Reading a nanobody interface on a PaaI family thioesterase

The target is a PaaI family thioesterase from Sphingomonadales. Its site combines a helix, the following loop and strand, and the N-terminus.

Target sequence: MALTPYAQALGIEIDHDEAGEPVLRVDYSNRVAGRPGFLHGGAMSGLMEMAGFAALQAELTRRGESMRLKPVNIQVEFMRGGTEQVTFAKGSVTRAGRRVALVNAEAWQDDRSKPIALAQIKVLLIPAE

Starting nanobody: QVQLQESGGGLVQPGGSLRLSCTASESIFDTYTVGWYRQISGKERELVARIDPKGGPTDYSDSVKGRFTITRDNTKNTVYLQMNSLKRGDTAVYYCNAQEPGIYEIKAIWGQGTQVTVSS

Computed backbone of the complex, before any changes:
């Protein structure tokens, strides 16, 4: 799956877990830095948005239909500050209806049981020809 | 514009085998996810088997696991569905589908379909 120019500029990479599900990764660098020593909240949010869309895309391709995926809303809860280390994010589809999908995402660094942020994403599913 | 052409459908007895082929009008199978879907009369179209572009993970519906095998020959721009141990419940129109990967858009191309009938 091809990532956007925005993702490439931040150094975001897509990988897969043992089940073949997408997991996004970004190394710490000045491109994603916020206040000194910390990951920028916007970079963390963008990472989670893309992880959510990757998970949704992986599920929706099973339908075999053409569609556009339009984000309507993203809500982010920052649990802990991200530090100068690699950050991972993974999405999970909570509901994928005909016209609306709901997706969660989480971000973590060294301990997945202690996520640094959570996101909820609402996506409009627009049929295409 | 890319077009997909299915072939290999037909009439077969229960327990028999068929091999379906899907050939694309352009060389796309090394970058597209390709799948076989079927529509059983009176039901919605359902996924049968799917193969990722680089020979990555294959995905099969539970109803066909162990009996059907999807393979790809990129030199012939063709994807195959080998169907073994066919059952009357496999009777359907089988469609080839190719999907271009994208994070904000799914573009899908469908073939015209080929009939598979399992009957004694």
């Amino acid at each position: 799956m091809a990532l956007t120019p925005y993702a490439q500029a931040l150094g975001i990479e897509i990988d897969h877990d043992e089940a073949g599900e997408p997991v996004l990764r970004v190394d710490y660098s000045n491109r994603v830095a916020g206040r000194p020593g910390f990951l920028h909240g916007g970079a963390m949010s963008g990472l989670m948005e893309m992880a959510g869309f990757a998970a949704l895309q992986a599920e929706l391709t099973r339908r075999g239909e053409s569609m556009r995926l339009k984000p309507v809303n993203i809500q982010v809860e920052f649990m802990r500050g991200g530090t100068e280390q690699v950050t991972f994010a993974k999405g999970s589809v909570t509901r994928a209806g005909r016209r609306v999908a709901l997706v969660n995402a989480e971000a973590w660094q060294d301990d997945r049981s202690k996520p640094i942020a959570l996101a909820q994403i609402k996506v409009l599913l627009i049929p295409a020809e | 514009q890319v077009q997909l052409q299915e072939s290999g459908g037909g009439l077969v007895q229960p327990g028999g085998s068929l091999r379906l082929s899907c050939t694309a009008s352009e060389s796309i199978f090394d970058t597209y996810t390709v799948g076989w879907y079927r529509q059983i009369s009176g039901k919605e179209r359902e996924l049968v088997a799917r193969i990722d572009p680089k020979g990555g993970p294959t995905d099969y519906s539970d109803s066909v696991k162990g009996r059907f095998t999807i393979t790809r020959d990129n030199t012939k721009n063709t994807v195959y569905l080998q169907m073994n141990s066919l059952k009357r419940g496999d009777t359907a129109v089988y469609y080839c589908n190719a999907q271009e990967p994208g994070i904000y858009e799914i573009k899908a191309i469908w073939g015209q379909g080929t009939q598979v009938t399992v009957s004694s």

All structures and binding outcomes here are computed, not measured. Numbering is sequential along each chain, not an antibody scheme. Mutations are always in the binder, and each step modifies the running best, initially the starting nanobody.

Could Q99V and G102D, both in CDR3, cost the binder some grip?

Prediction: Yes, the grip loosens, so neither stays. D102 gains a backbone hydrogen bond to target Q57, but valine cannot keep Q99's bond to the target T61 backbone. Binder Y37 and R50 also lose their bonds to T61, and these losses may outweigh the gain.

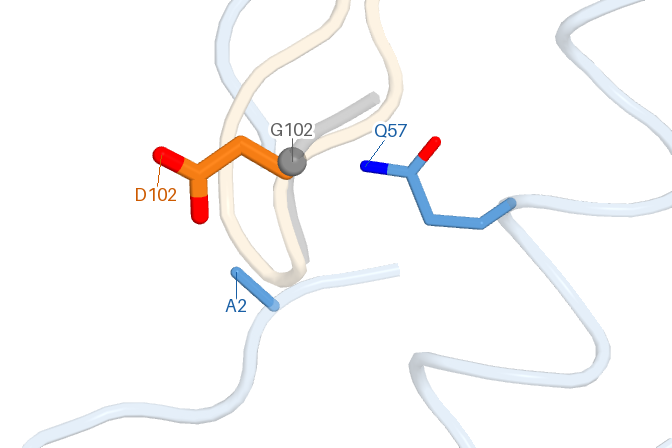
G102D near target A2 and Q57, with old side chains gray, new ones orange and target residues blue. Dashes in these pictures mark polar contacts in a single prediction; the discussion ignores those that don't recur across predictions.

Do G102L and I103L in CDR3 make the association less stable?

Prediction: No, it becomes more stable, and both carry forward. L102 hydrogen-bonds through its backbone to target Q57, while L103 adds target A54 to its greasy neighbors M1, M50 and F53. Binder P101 and Y104 gain bonds to target A2 and E49, respectively, suggesting a better-seated loop.

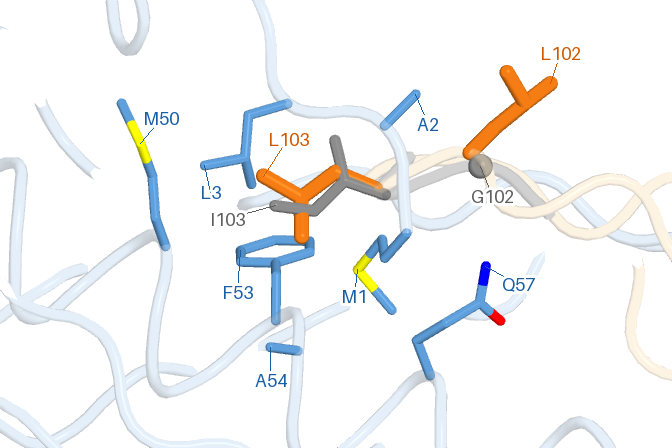
I103L and G102L near target M1, M50, F53, A54 and Q57.

Suppose Q99M and L103I were introduced. What would happen to binding?

Prediction: It would probably weaken sharply, so both are dropped. M99 touches target T61 but lacks glutamine's hydrogen bond. I103 leaves target M50, F53 and A54, and binder N97 and Y104 lose bonds to target G64 and E49. Polar anchoring and nonpolar burial both seem to suffer.

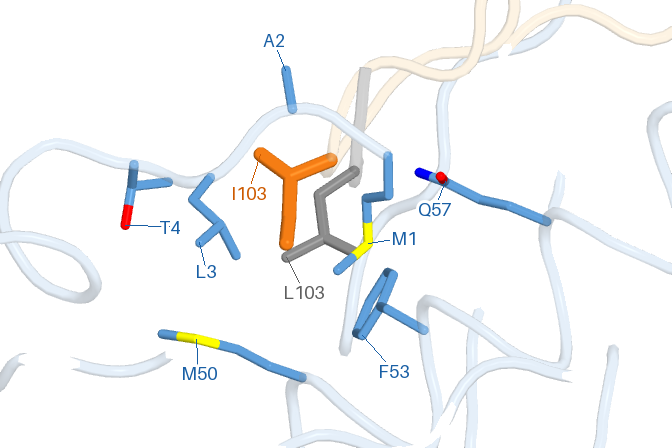
L103I near target M1, T4, M50, F53 and Q57.

Before ordering the D52E, P101L variant, should you expect better or worse binding than the running best?

Prediction: Better, and both are kept. In CDR3, L101 preserves proline's contact with target M1 and backbone bond to A2, and also reaches T61. In CDR2, E52 only grazes target H16, so leucine's extra reach is the likelier cause.

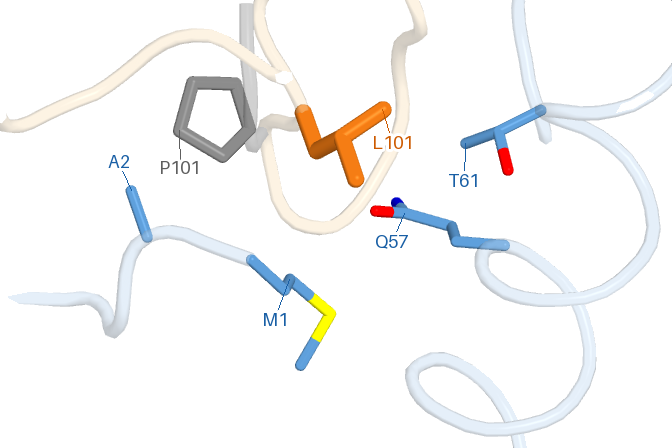
P101L near target M1, A2, Q57 and T61.

Could T31N in CDR1 and P57F in CDR2 loosen the binder's hold?

Prediction: No, the hold stays about as before, and neither is adopted. Position 31 makes no lasting contact either way. F57 rests against target H16 and G20, which proline only brushes, but this added contact apparently counts for little.

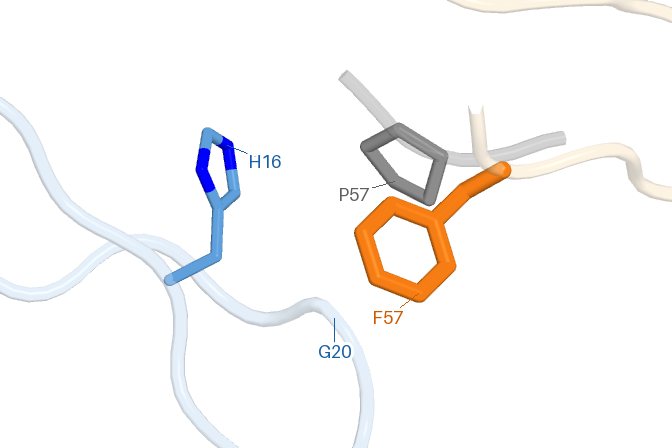
P57F near target H16 and G20.

Do N97F and I106V in CDR3 destabilize the complex?

Prediction: Yes, severely, and both are discarded. The variant has no reliable modelled position, so its contacts are unknown. Phenylalanine cannot make N97's side-chain bond to the target G64 backbone, and valine offers less bulk where I106 meets target Q57, L60 and M67. Either could matter.

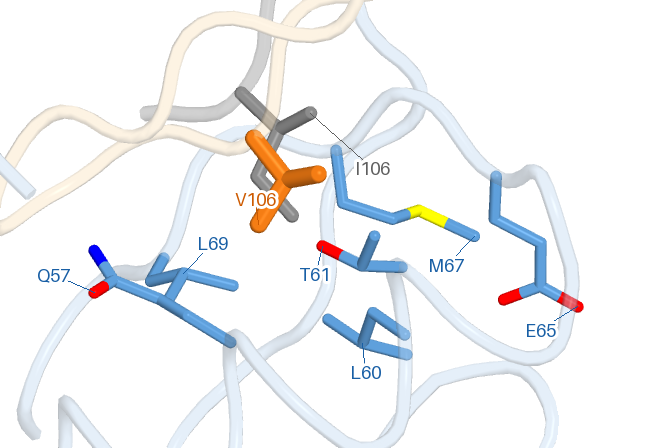
I106V near target Q57, L60, M67 and L69.

What would happen to binding with I106L and K107N in CDR3?

Prediction: It would probably fall steeply, so the running best stands. Again, the placement is uncertain. Beforehand, I106 pairs its backbone with target M67, while K107 just skims target S66. Disturbing this strand-like stretch may be costly, but no new contacts are available to confirm it.

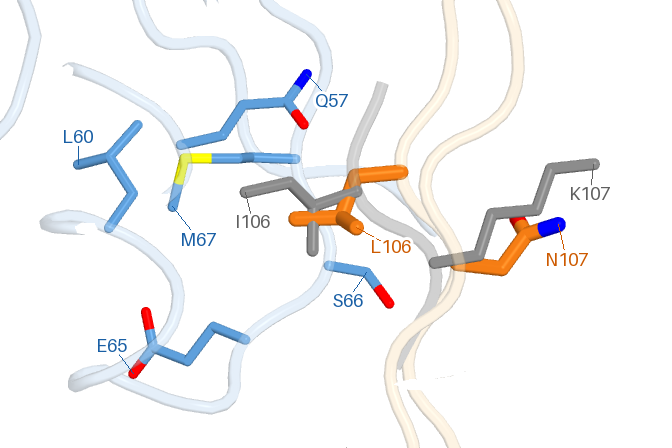
I106L and K107N laid onto the earlier design's pose, near target L60, S66 and M67.

Would an order for L101G with Y104F bring a better or worse binder?

Prediction: Much worse, and neither is retained. G101 keeps the backbone bond to target A2 but has no side chain to cover M1 and T61; it may also make CDR3 floppier. F104 still lies against target F53 and P71, but lacks the hydroxyl that bonded to E49.

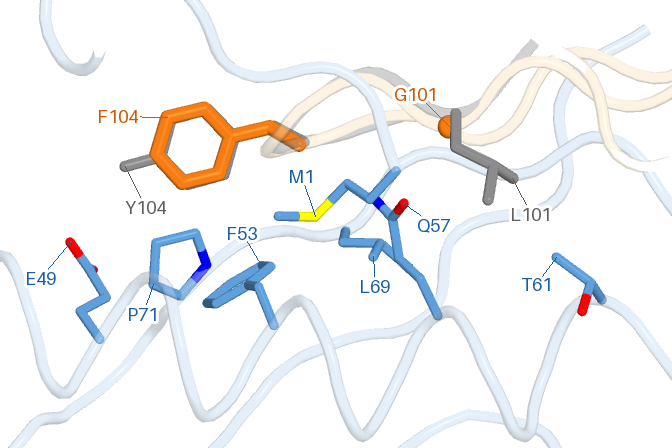
Y104F and L101G near target M1, E49, F53, T61 and P71.

Could R50L in CDR2 and L103F cost the binder some grip?

Prediction: No, the grip tightens, and both join the running best. L50 trades a hydrogen bond to target T61 for nonpolar contact with T61 and R62, removing a positive charge that probably repelled R62. F103 brings an aromatic ring to leucine's target partners M1, T4, M50 and F53. Binder I106 gains contact with target L69, while Y104 loses its bond to target E49. Either mutation could drive the gain.

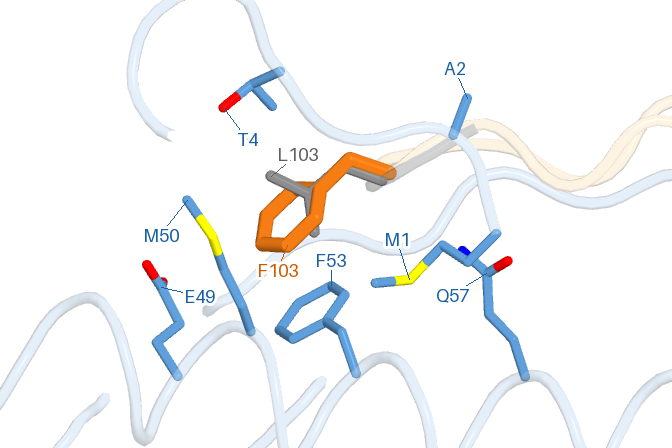
L103F near target M1, T4, M50 and F53.

Do D59Y in CDR2 and L101P make the association less stable?

Prediction: Yes, stability falls, and both are set aside. Y59 touches target R62 but gives up aspartate's salt bridge. P101 keeps target M1 while losing T61 and the backbone bond to A2. Both losses are plausible causes.

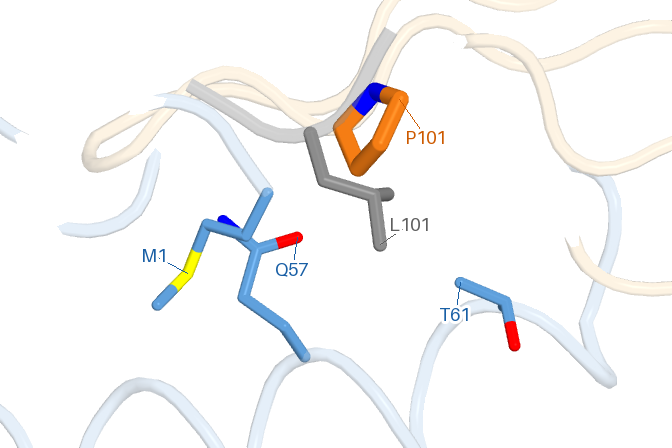
L101P near target M1, Q57 and T61.

Suppose L50N and Y104F were introduced. How would binding respond?

Prediction: Probably little change, and the running best remains. N50 replaces leucine's packing with a hydrogen bond to the target T61 backbone, still without a charge. F104 keeps tyrosine's contacts with target F53, L69 and P71. The hydroxyl looks dispensable here, which points toward glycine as the problem in the L101G, Y104F pair.

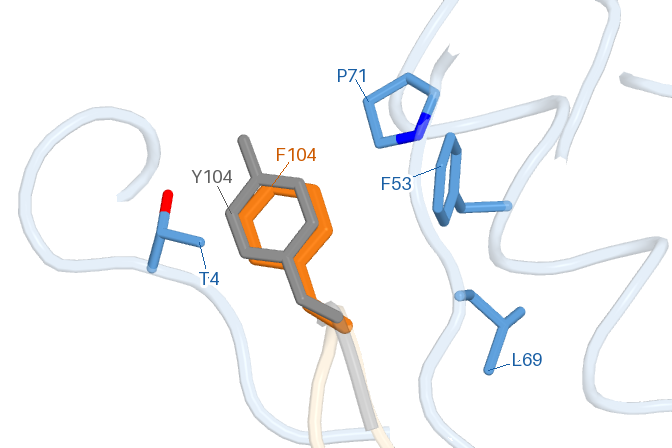
Y104F near target F53, L69 and P71.

If you order L101A with I106L, should it bind better or worse than the running best?

Prediction: Worse, so neither is taken up. A101 no longer reaches target T61, and L106 loses target L69, though both keep their backbone bonds. Reduced packing may explain the drop. Leucine at 106 can evidently be accommodated, so it may not alone explain the earlier result with K107N.

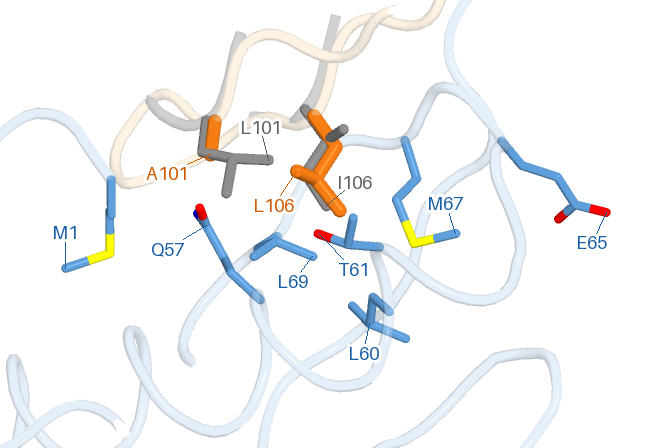
I106L and L101A near target M1, L60, T61, M67 and L69.

Could L50N with N97F loosen the binder's hold?

Prediction: Yes, greatly, and both are rejected. No dependable bound arrangement emerges. Since L50N was tolerated alongside Y104F, suspicion falls on N97F, which puts a bulky ring where a small amide bonded to target G64.

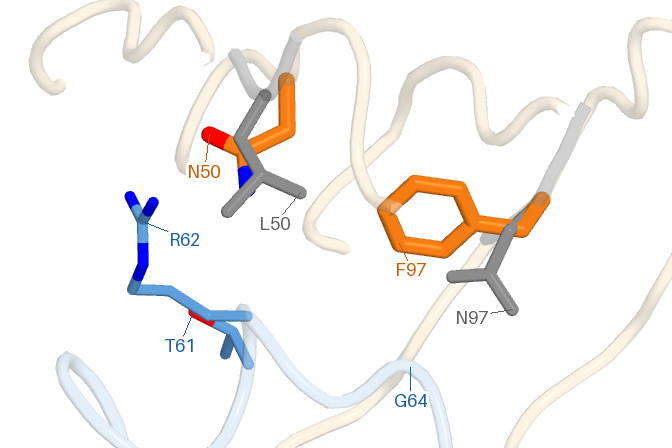
L50N and N97F laid onto the earlier design's pose, near target T61, R62 and G64.

Do Q99L and F103L destabilize the complex?

Prediction: Yes, it becomes less stable, so neither stays. L103 keeps phenylalanine's partners. L99 still touches target T61 and G64 but loses the hydrogen bond to T61, a likely cost shared with valine and methionine here. Binder Y104 regains its bond to target E49 without rescuing the variant.

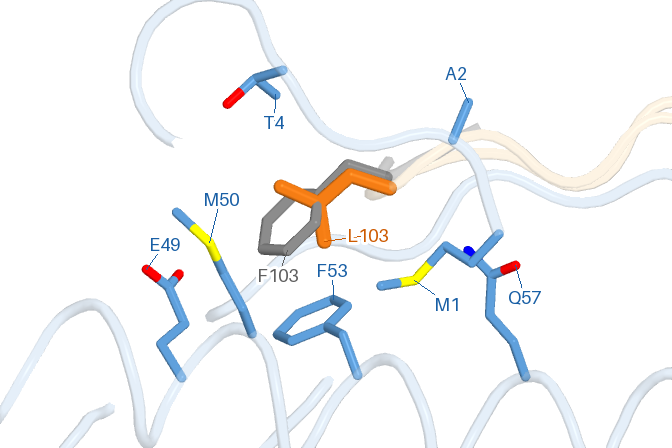
F103L near target M1, T4, M50 and F53.

What would L102E and F103I do to binding?

Prediction: Probably very little, and the running best is unchanged. E102 keeps the bond to target Q57, which uses the binder's backbone and so may tolerate varied side chains. I103 loses target T4 but retains M1, M50 and F53 and adds a backbone bond to A2. Isoleucine is therefore unlikely to explain the earlier drop with Q99M by itself.

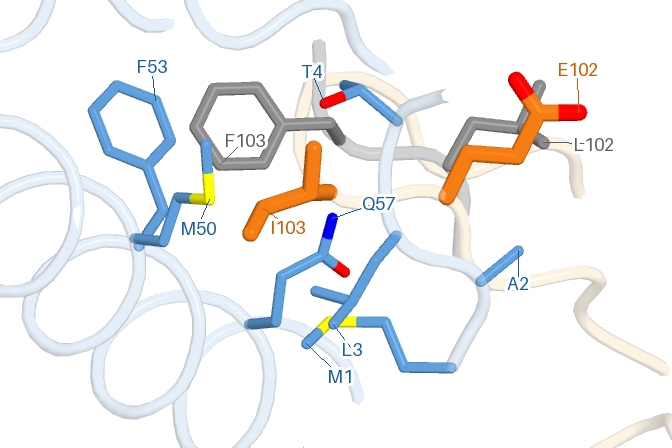
F103I and L102E near target M1, A2, M50, F53 and Q57.

Would ordering T33G in CDR1 with N97D give you better or worse binding?

Prediction: Far worse, and both are left out. G33 loses only a faint contact with target T61. D97 stays beside target G64 but loses the hydrogen bond, plausibly because aspartate, unlike asparagine, cannot donate one to a backbone carbonyl. Glycine's flexibility may also contribute.

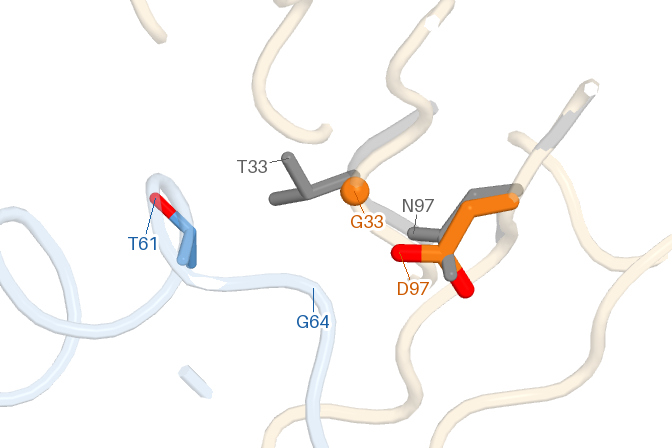
N97D and T33G near target T61 and G64.

The overall best comes from the R50L, L103F step. It differs from the start by R50L, D52E, P101L, G102L and I103F, and is predicted to bind far better, with a confidently modelled interface.

Final nanobody: QVQLQESGGGLVQPGGSLRLSCTASESIFDTYTVGWYRQISGKERELVALIEPKGGPTDYSDSVKGRFTITRDNTKNTVYLQMNSLKRGDTAVYYCNAQELLFYEIKAIWGQGTQVTVSS

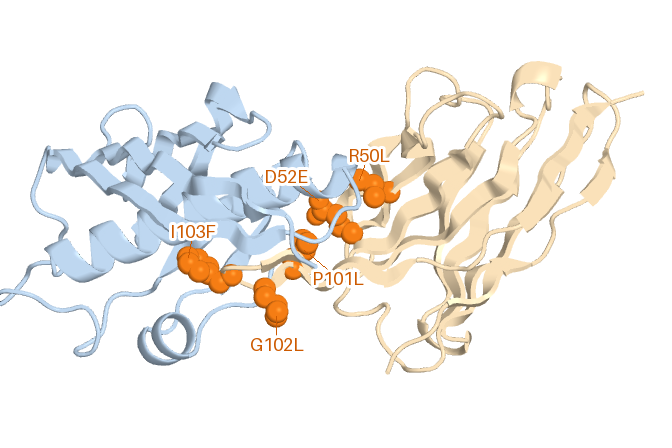
The final complex, with the target pale blue, the binder pale orange and side chains that differ from the start as orange spheres.

What does this target want? The predictions favor a CDR3 that combines polar anchors with nonpolar packing, though paired mutations make each position's role an inference. Keep the amides of binder N97 and Q99 for the backbone of target G64 and T61. Use leucine at 101 to span target M1 and T61, and a large hydrophobic residue at 103 against target M1, M50 and F53. Keep an aromatic ring at 104 and isoleucine at 106, whose backbones pair with target L69 and M67. Near target R62, the predictions favor a neutral residue at binder 50 and aspartate at 59.

Avoid replacing either amide, shrinking 101, reshaping 106 or placing positive charge beside target R62. Extra bulk at binder 57 and the hydroxyl at 104 are predicted to add little.